The target is a single-stranded DNA-binding protein, a type of protein that coats and protects unpaired DNA. The site considered here consists of a helical stretch bearing basic and hydrophobic side chains, together with a nearby strand and the loop that follows it.

Target sequence: MKTITVAGNIGKDAVTRTTQGGDKVTSWTVAVEERAGQEKRTIWFDCSLWGKRGEALAQYLTKGGRVAVSGDLSTREHEGRTYLTVRADQVTLLGGSQQTGGARASGAPAGGAPSNAPTFDDDIPFAPCVML

The binder is a nanobody (VHH), numbered sequentially rather than by an antibody scheme.

Starting sequence: QVKLQESGGGLVQPGGSLRLSCASSVPITRFNIMGWYRQAPGKQRELVAGIPRAGATVYADSVKGRFTISRDDAKNTVFLQMNSLTTEDTAVYYCNALRLEGDDVYDYWGQGTQVTVSS

Folding the sequences together gives this model.
């Protein structure tokens, strides 16, 4: 059993797809900053949420939003690269993107979100069956 | 029983403002997320803004910078402040609440309130 909880910024809008078996799966990416010595680096997670919960949340899982995801950690290999995957059990929408511009209308971007870096390899598609 | 009641719709001139309210019969802290959707005649219902119980608000691109969603947990009410209105904002506006329990999804809708932007 591999269980992980990560919190970070959504890298691209969530997409809901139907698998060959007729099941719904909703997929998005999460960027998590980590300190590597005196530097910061970004770890990317390919997240999925199966069923009606994923479908219901999809419109709220948008690029730049902050989210906490807990679930089963796994890996996927494609063309010699390893991708970190999370099959979500729980998803919590976090504050931050509007915190600097919310009720006070300050307008600043999400506080402490240093990177809107692209997802991992741009050429790797997220096929429904491959992500799980 | 969960009931959502919208109010604050009406007729307004372009460039004007309206504030919509959605009152809940139960504490809004029960819901994972509340939001506003709208449906113009002949179009599909679309998300306008969402506000999670804890977390960032979400806005459709077409309303960013003009609309603000907010909540008052003590009054069990969610608001949508709509500024700089255009005729493209004319629609029926619906309040929505989403509660997630395990694999179950509970989806609650109000009856809607008409917003009309015209000269």
């Amino acid at each position: 059993m591999k269980t992980i909880t990560v919190a970070g910024n959504i890298g691209k809008d969530a997409v809901t797809r139907t698998t060959q078996g007729g099941d719904k799966v909703t997929s998005w990416t999460v960027a998590v900053e980590e300190r590597a010595g005196q530097e910061k680096r970004t770890i990317w997670f390919d997240c999925s949420l199966w069923g009606k919960r994923g479908e219901a949340l999809a419109q709220y899982l948008t690029k730049g939003g902050r989210v906490a995801v807990s679930g089963d950690l796994s890996t996927r290999e494609h063309e010699g690269r390893t991708y970190l995957t999370v099959r979500a059990d729980q998803v919590t929408l976090l504050g931050g993107s509007q915190q600097t511009g919310g009720a006070r209308a300050s307008g600043a971007p999400a506080g402490g979100a240093p990177s809107n870096a692209p997802t991992f390899d741009d050429d790797i598609p997220f096929a429904p069956c491959v992500m799980l | 029983q969960v009931k959502l009641q919208e109010s604050g719709g009406g007729l307004v001139q372009p460039g004007g403002s309206l504030r919509l309210s959605c009152a809940s019969s139960v504490p809004i802290t029960r819901f994972n997320i509340m939001g506003w959707y709208r449906q113009a005649p002949g179009k599909q219902r679309e998300l306008v803004a969402g506000i999670p119980r804890a977390g960032a608000t979400v806005y459709a691109d077409s309303v960013k910078g003009r609309f603000t969603i907010s909540r008052d947990d003590a009054k069990n009410t969610v608001f949508l402040q709509m500024n700089s209105l255009t005729t493209e904002d004319t629609a029926v506006y619906y309040c929505n609440a989403l509660r997630l329990e395990g694999d179950d999804v509970y989806d609650y809708w109000g009856q809607g309130t008409q917003v009309t932007v015209s000269s």

All structures and binding outcomes described here are computed predictions, not measurements.

In the starting design, binder I33, L47 and V58 surround target Y60, to which binder Y37 hydrogen bonds, and binder A56 in CDR2 rests against target G95. CDR3 covers the helix: its L98 meets target A56, L100 meets target L57, and V105 lies across target K52, R53 and A56. Target R53 also forms a salt bridge with binder D103 and a hydrogen bond with the backbone of binder G102. Every replacement is made in the binder, and each variant is compared with its parent, the best design so far.

The A54M/A56Q variant is predicted to bind the target about as well as the parent, which is retained. Both positions lie in CDR2. M54 only grazes target L93, as alanine does. Q56 exchanges the packing against target G95 for glancing contacts with target G64, G65, L94 and R104, and the binder shifts. Neither longer side chain appears to find a snug fit.

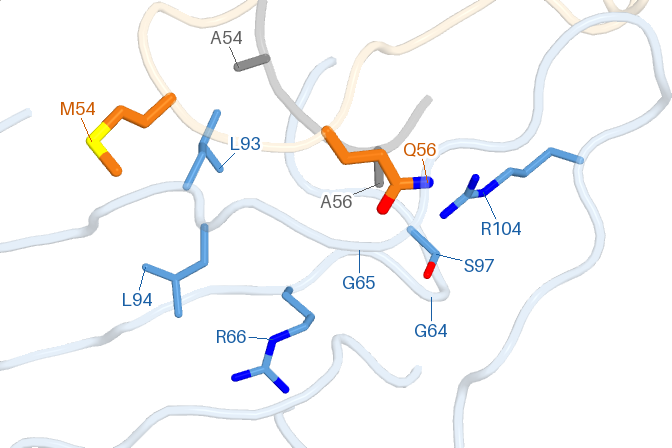
Binder A56Q and A54M near target G64, G65, L93, L94 and R104, with old side chains in gray, new ones in orange and target residues in blue. Dashes in these pictures mark polar contacts in a single prediction; the discussion ignores those that don't recur across predictions.

In the T29S/N32T/A56G/T57P variant, the binder's predicted hold on the target is stronger, and this design becomes the parent. Positions 29 and 32 in CDR1 and 57 in CDR2 make no lasting target contact before or after. G56 trades alanine's contact with target G95 for a main-chain hydrogen bond to the backbone of target L94. Losing the methyl group may let the two backbones approach, although no single replacement can be credited.

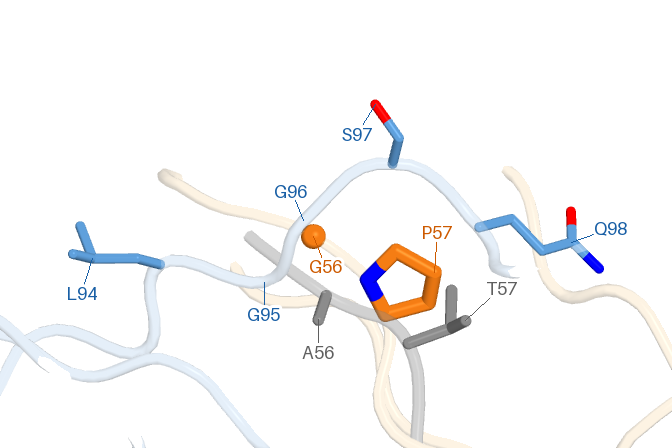
Binder A56G and T57P beside target residues L94 to Q98.

The G56P/V58A/L98D/G102S variant is computed to bind far less strongly than the parent. No reliable placement emerges, so only the parent's contacts offer clues. Proline removes the amide hydrogen at a position that pairs with target L94, alanine offers less surface to target Y60, and aspartate brings a charge toward the nonpolar target A56. Serine may also constrain the CDR3 backbone that bonds to target R53. Any of these could contribute.

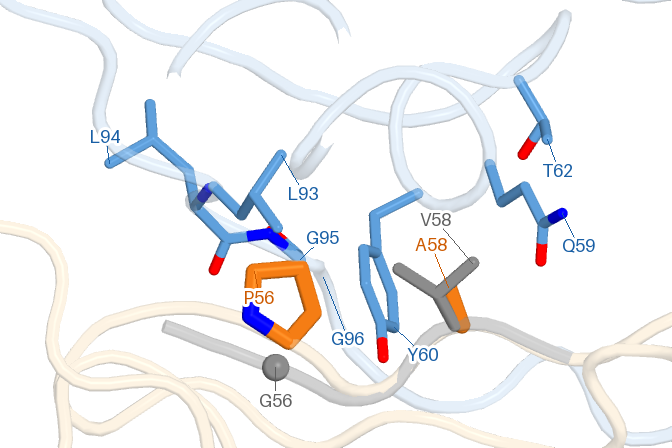
Binder V58A and G56P, laid onto the parent's pose, near target Y60, L93 and L94.

When G56I and L100R are modeled together, the complex is greatly destabilized, and the binder has no well-defined position. In the parent, G56 bonds to the backbone of target L94 and L100 lies against target R53 and L57. A branched isoleucine could obstruct the backbone pairing, while arginine would put a positive charge beside another, but the two effects cannot be separated.

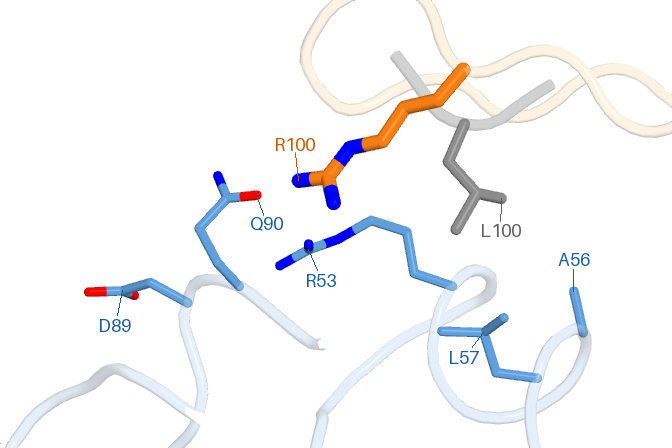
Binder L100R, laid onto the parent's pose, near target R53, A56 and L57.

With the CDR2 replacement G55F, the binder is expected to bind the target less strongly. Glycine only brushes target L93 and L94, whereas phenylalanine presses against both and against target T92. Elsewhere, binder V105 loses contact with target A56, suggesting that added packing on the strand comes at the expense of the fit on the helix.

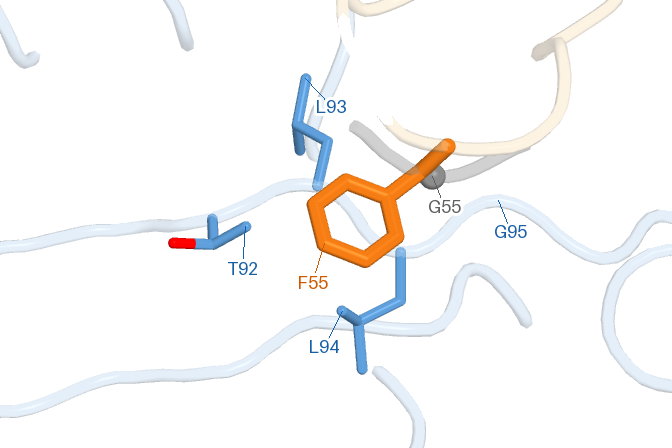
Binder G55F beside target T92, L93, L94 and G95.

The model suggests that I33R leaves affinity for the target far lower than before. The parent's CDR1 isoleucine sits against the ring of target Y60, while the variant cannot be placed with confidence. A long, charged side chain is probably costly to bury in this hydrophobic cluster.

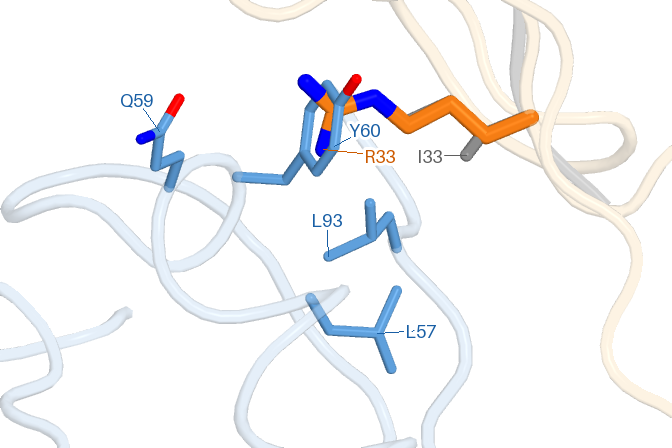
Binder I33R, laid onto the parent's pose, near target L57, Y60 and L93.

The I33W/L98M variant is predicted to bind the target much worse. It alters residues that touch target Y60 and A56, respectively, and yields no dependable bound structure. Both new side chains are hydrophobic, which points to size or shape. The bulky tryptophan is a plausible cause, though methionine may share in the loss.

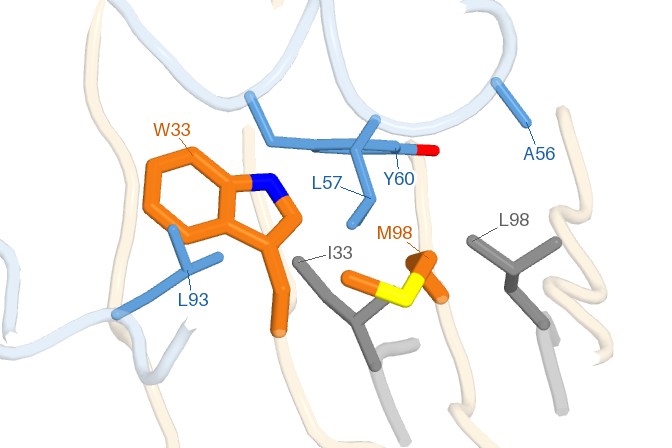
Binder I33W and L98M with target A56, L57, Y60 and L93.

In the I33M/G56H variant, the binder's modeled hold on the target is weaker. M33 keeps the contact with target Y60 and extends to target L93. H56 preserves the backbone hydrogen bond with target L94 and adds packing against target G95. These contacts do not explain the decline.

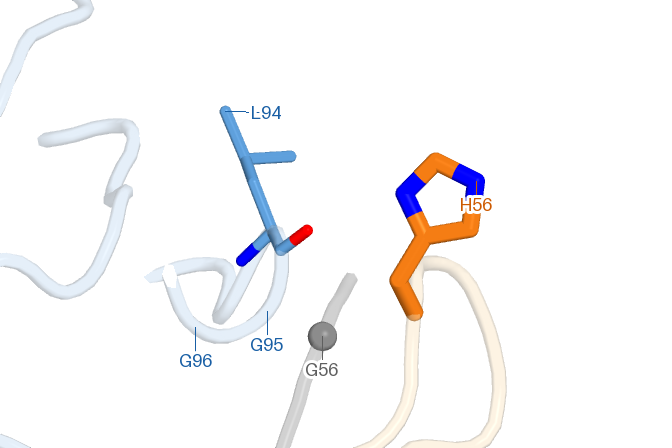
Binder G56H beside target L94, G95 and G96.

The V105I variant is computed to bind less strongly than the parent. Valine at this CDR3 position spans target K52, R53 and A56, but isoleucine touches only the two basic residues. The chemistry is nearly identical, so the result suggests a close steric fit against the helix that one more carbon disturbs.

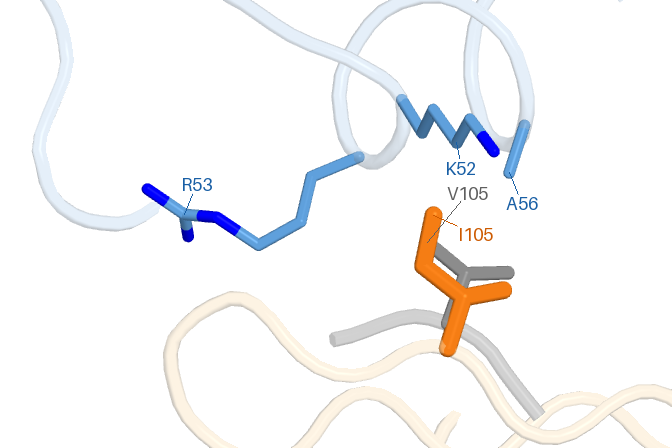
Binder V105I against target K52, R53 and A56.

When G55M and V105Y are modeled, the complex is severely destabilized, with no clear binding arrangement. Methionine adds bulk where glycine skims target L93 and L94, and tyrosine puts a large ring where valine fits the helix. Crowding would agree with the earlier single replacements at both positions, although the share of each is unknown.

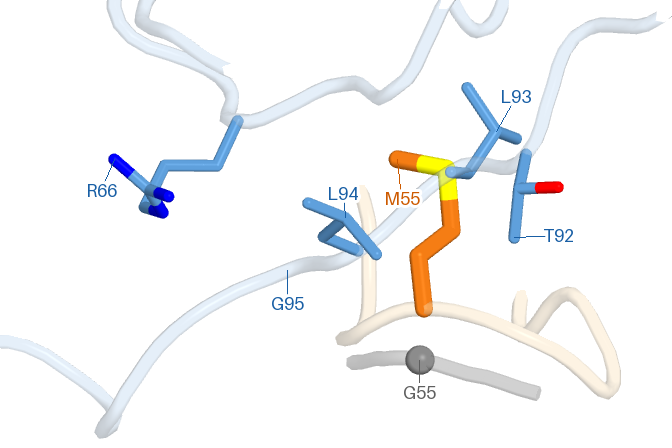
Binder G55M, laid onto the parent's pose, near target residues T92 to G95.

With A54I, the binder is expected to bind the target more strongly, and the replacement is carried forward. Like alanine, isoleucine at this CDR2 position makes only marginal contact with target T92 and L93, so its contacts leave the gain unexplained. One possibility is that the β-branched side chain favors a loop shape suited to the target strand.

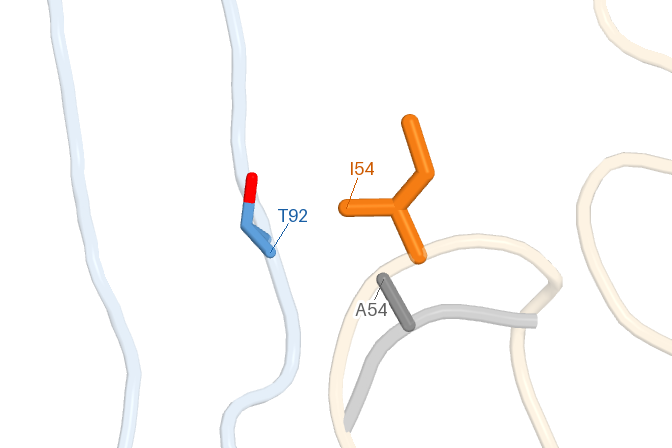
Binder A54I beside target T92.

The model suggests that G55T leaves affinity far lower than that of the new parent. Where glycine lightly touches target T92 and L93, threonine hydrogen bonds to the backbone of target L93 and packs against that residue and target L94. The binder shifts, and its D103 and V105 gain contacts with target R53. However, binder G56, which in this parent pairs with the backbone of target L93, loses that bond. Binder V58 also parts from target L93, and V105 from target A56. The new interactions seem to displace a better set.

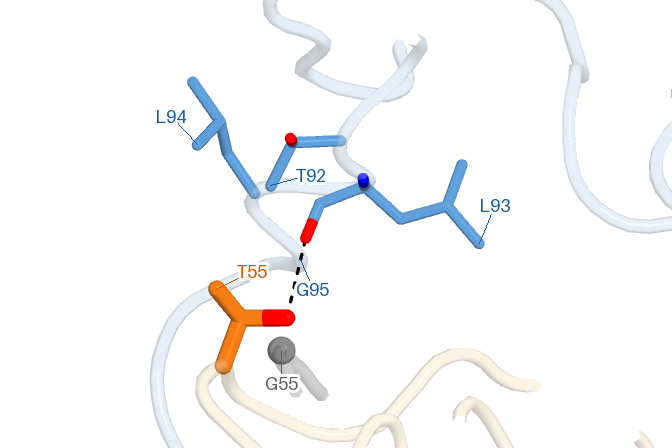
Binder G55T with target T92, L93, L94 and G95.

The G56Y variant is predicted to bind the target worse. Tyrosine lies against target L94 and G95, but the binder moves and glycine's backbone hydrogen bond with target L93 disappears. Aromatic packing on this loop appears to be a poor substitute for direct pairing of the main chains.

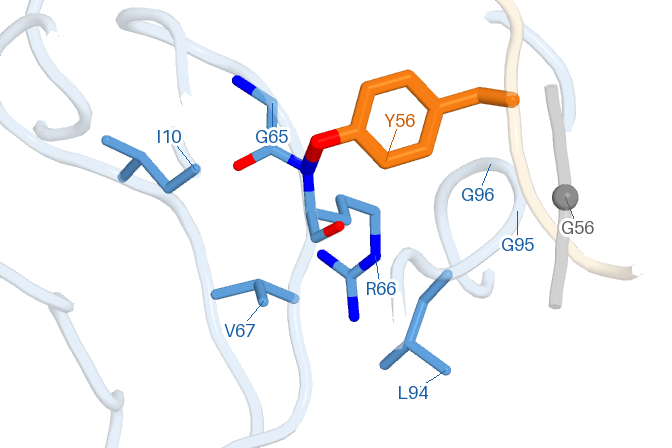
Binder G56Y near target G65, R66, L94 and G95.

In the I33L/D107S variant, the binder's predicted hold on the target is stronger, and both replacements enter the parent. L33 retains isoleucine's contact with target Y60 and also reaches target L93, bridging helix and strand. Position 107 in CDR3 has no persistent target contact in either form. Binder V105 gains packing against target R53, while L98 leaves target A56. Leucine's shape may fit the cluster better, but removal of the aspartate's charge could also matter.

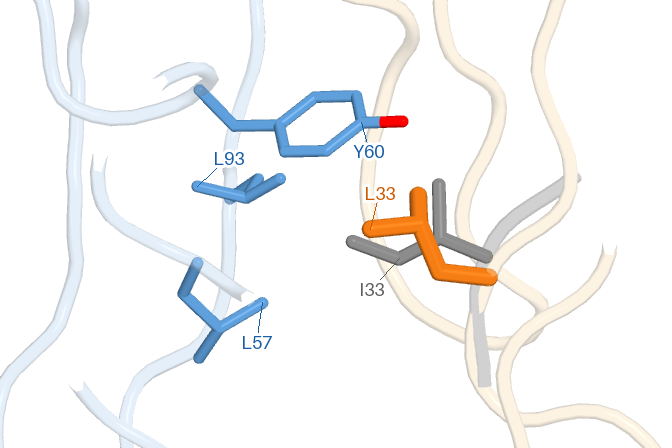
Binder I33L among target L57, Y60 and L93.

The L100F variant is computed to bind more strongly than the parent and takes its place. Leucine at this CDR3 position contacts only target L57, whereas phenylalanine covers target R53, A56 and L57. The broad ring probably buries enough of the helix face to outweigh the loss of the hydrogen bond between the backbone of binder G102 and target R53.

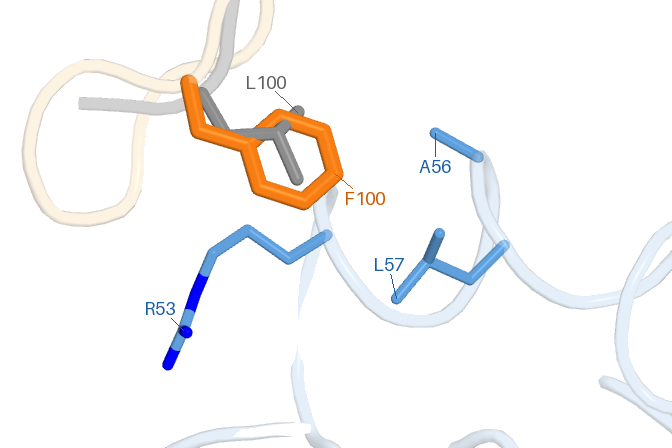
Binder L100F against target R53, A56 and L57.

When L33I and G55E are modeled, the complex is greatly destabilized. The restored isoleucine touches target Y60 but not L93. Glutamate packs against target T92, L93 and L94, which glycine merely skims, and binder P52 gains contact with target L93, but the backbone bond between binder G56 and target L93 is lost. The resemblance to G55T suggests interference from position 55, although the reversion may contribute.

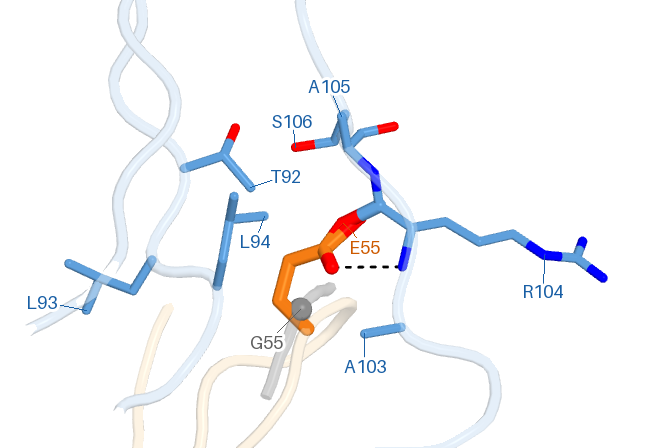
Binder G55E near target T92, L93, L94 and R104, with the parent laid onto the variant's pose.

With the CDR2 replacement G50S, the binder is expected to bind the target far less strongly. Serine presses on target Y60, which glycine scarcely reaches. Binder Y37 gains a hydrogen bond to target Q59, but binder L47 loses its packing there and L33 loses target L93. Glycine probably leaves room for the tyrosine ring that even a small polar side chain takes away.

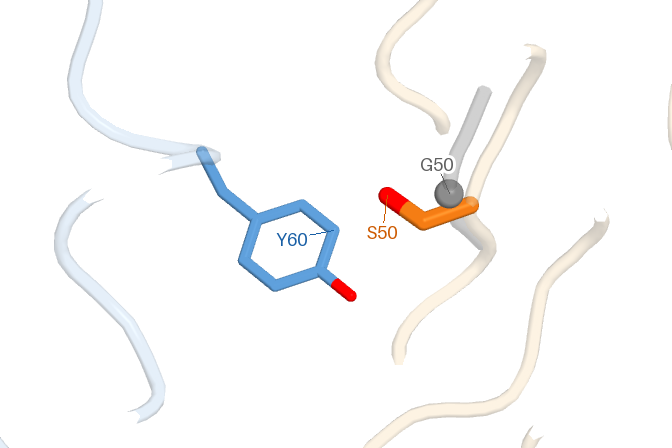
Binder G50S beside target Y60.

The best design overall is the one produced by L100F. It carries T29S, N32T, I33L, A54I, A56G, T57P, L100F and D107S, has a confidently modeled interface, and is predicted to bind far better than the starting design.

Final sequence: QVKLQESGGGLVQPGGSLRLSCASSVPISRFTLMGWYRQAPGKQRELVAGIPRIGGPVYADSVKGRFTISRDDAKNTVFLQMNSLTTEDTAVYYCNALRFEGDDVYSYWGQGTQVTVSS

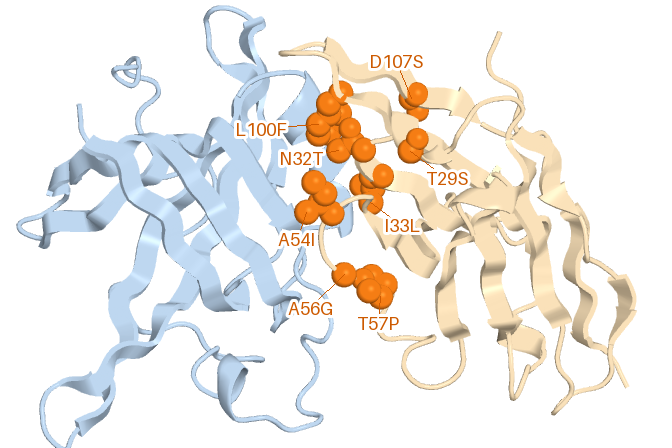
The whole final complex, with the target in pale blue, the binder in pale orange and side chains that differ from the start as orange spheres.

The predictions favor a binder that encloses target Y60, pairs with the strand and covers the helix. Around target Y60, they favor a medium-sized aliphatic side chain at binder position 33, with leucine in the best design, alongside framework L47, a hydrogen bond from Y37 and the space left by G50. At target L93, they favor backbone pairing through binder G56 and nonpolar packing from L33 and V58, with isoleucine nearby at 54. On the helix, they favor an aromatic ring at binder position 100 and a compact valine at 105. Binder D103 and D104, neither of which is varied, supply salt bridges to target R53 and K52, respectively.

The predictions disfavor arginine at binder position 33, larger side chains at 105, and replacement of the glycines at 50, 55 and 56. Tryptophan at 33 and charges at 98 or 100 are also suspect, though they appear only alongside other replacements. At this site, the favored side chains add nonpolar coverage without crowding target Y60 or pushing the paired backbones apart.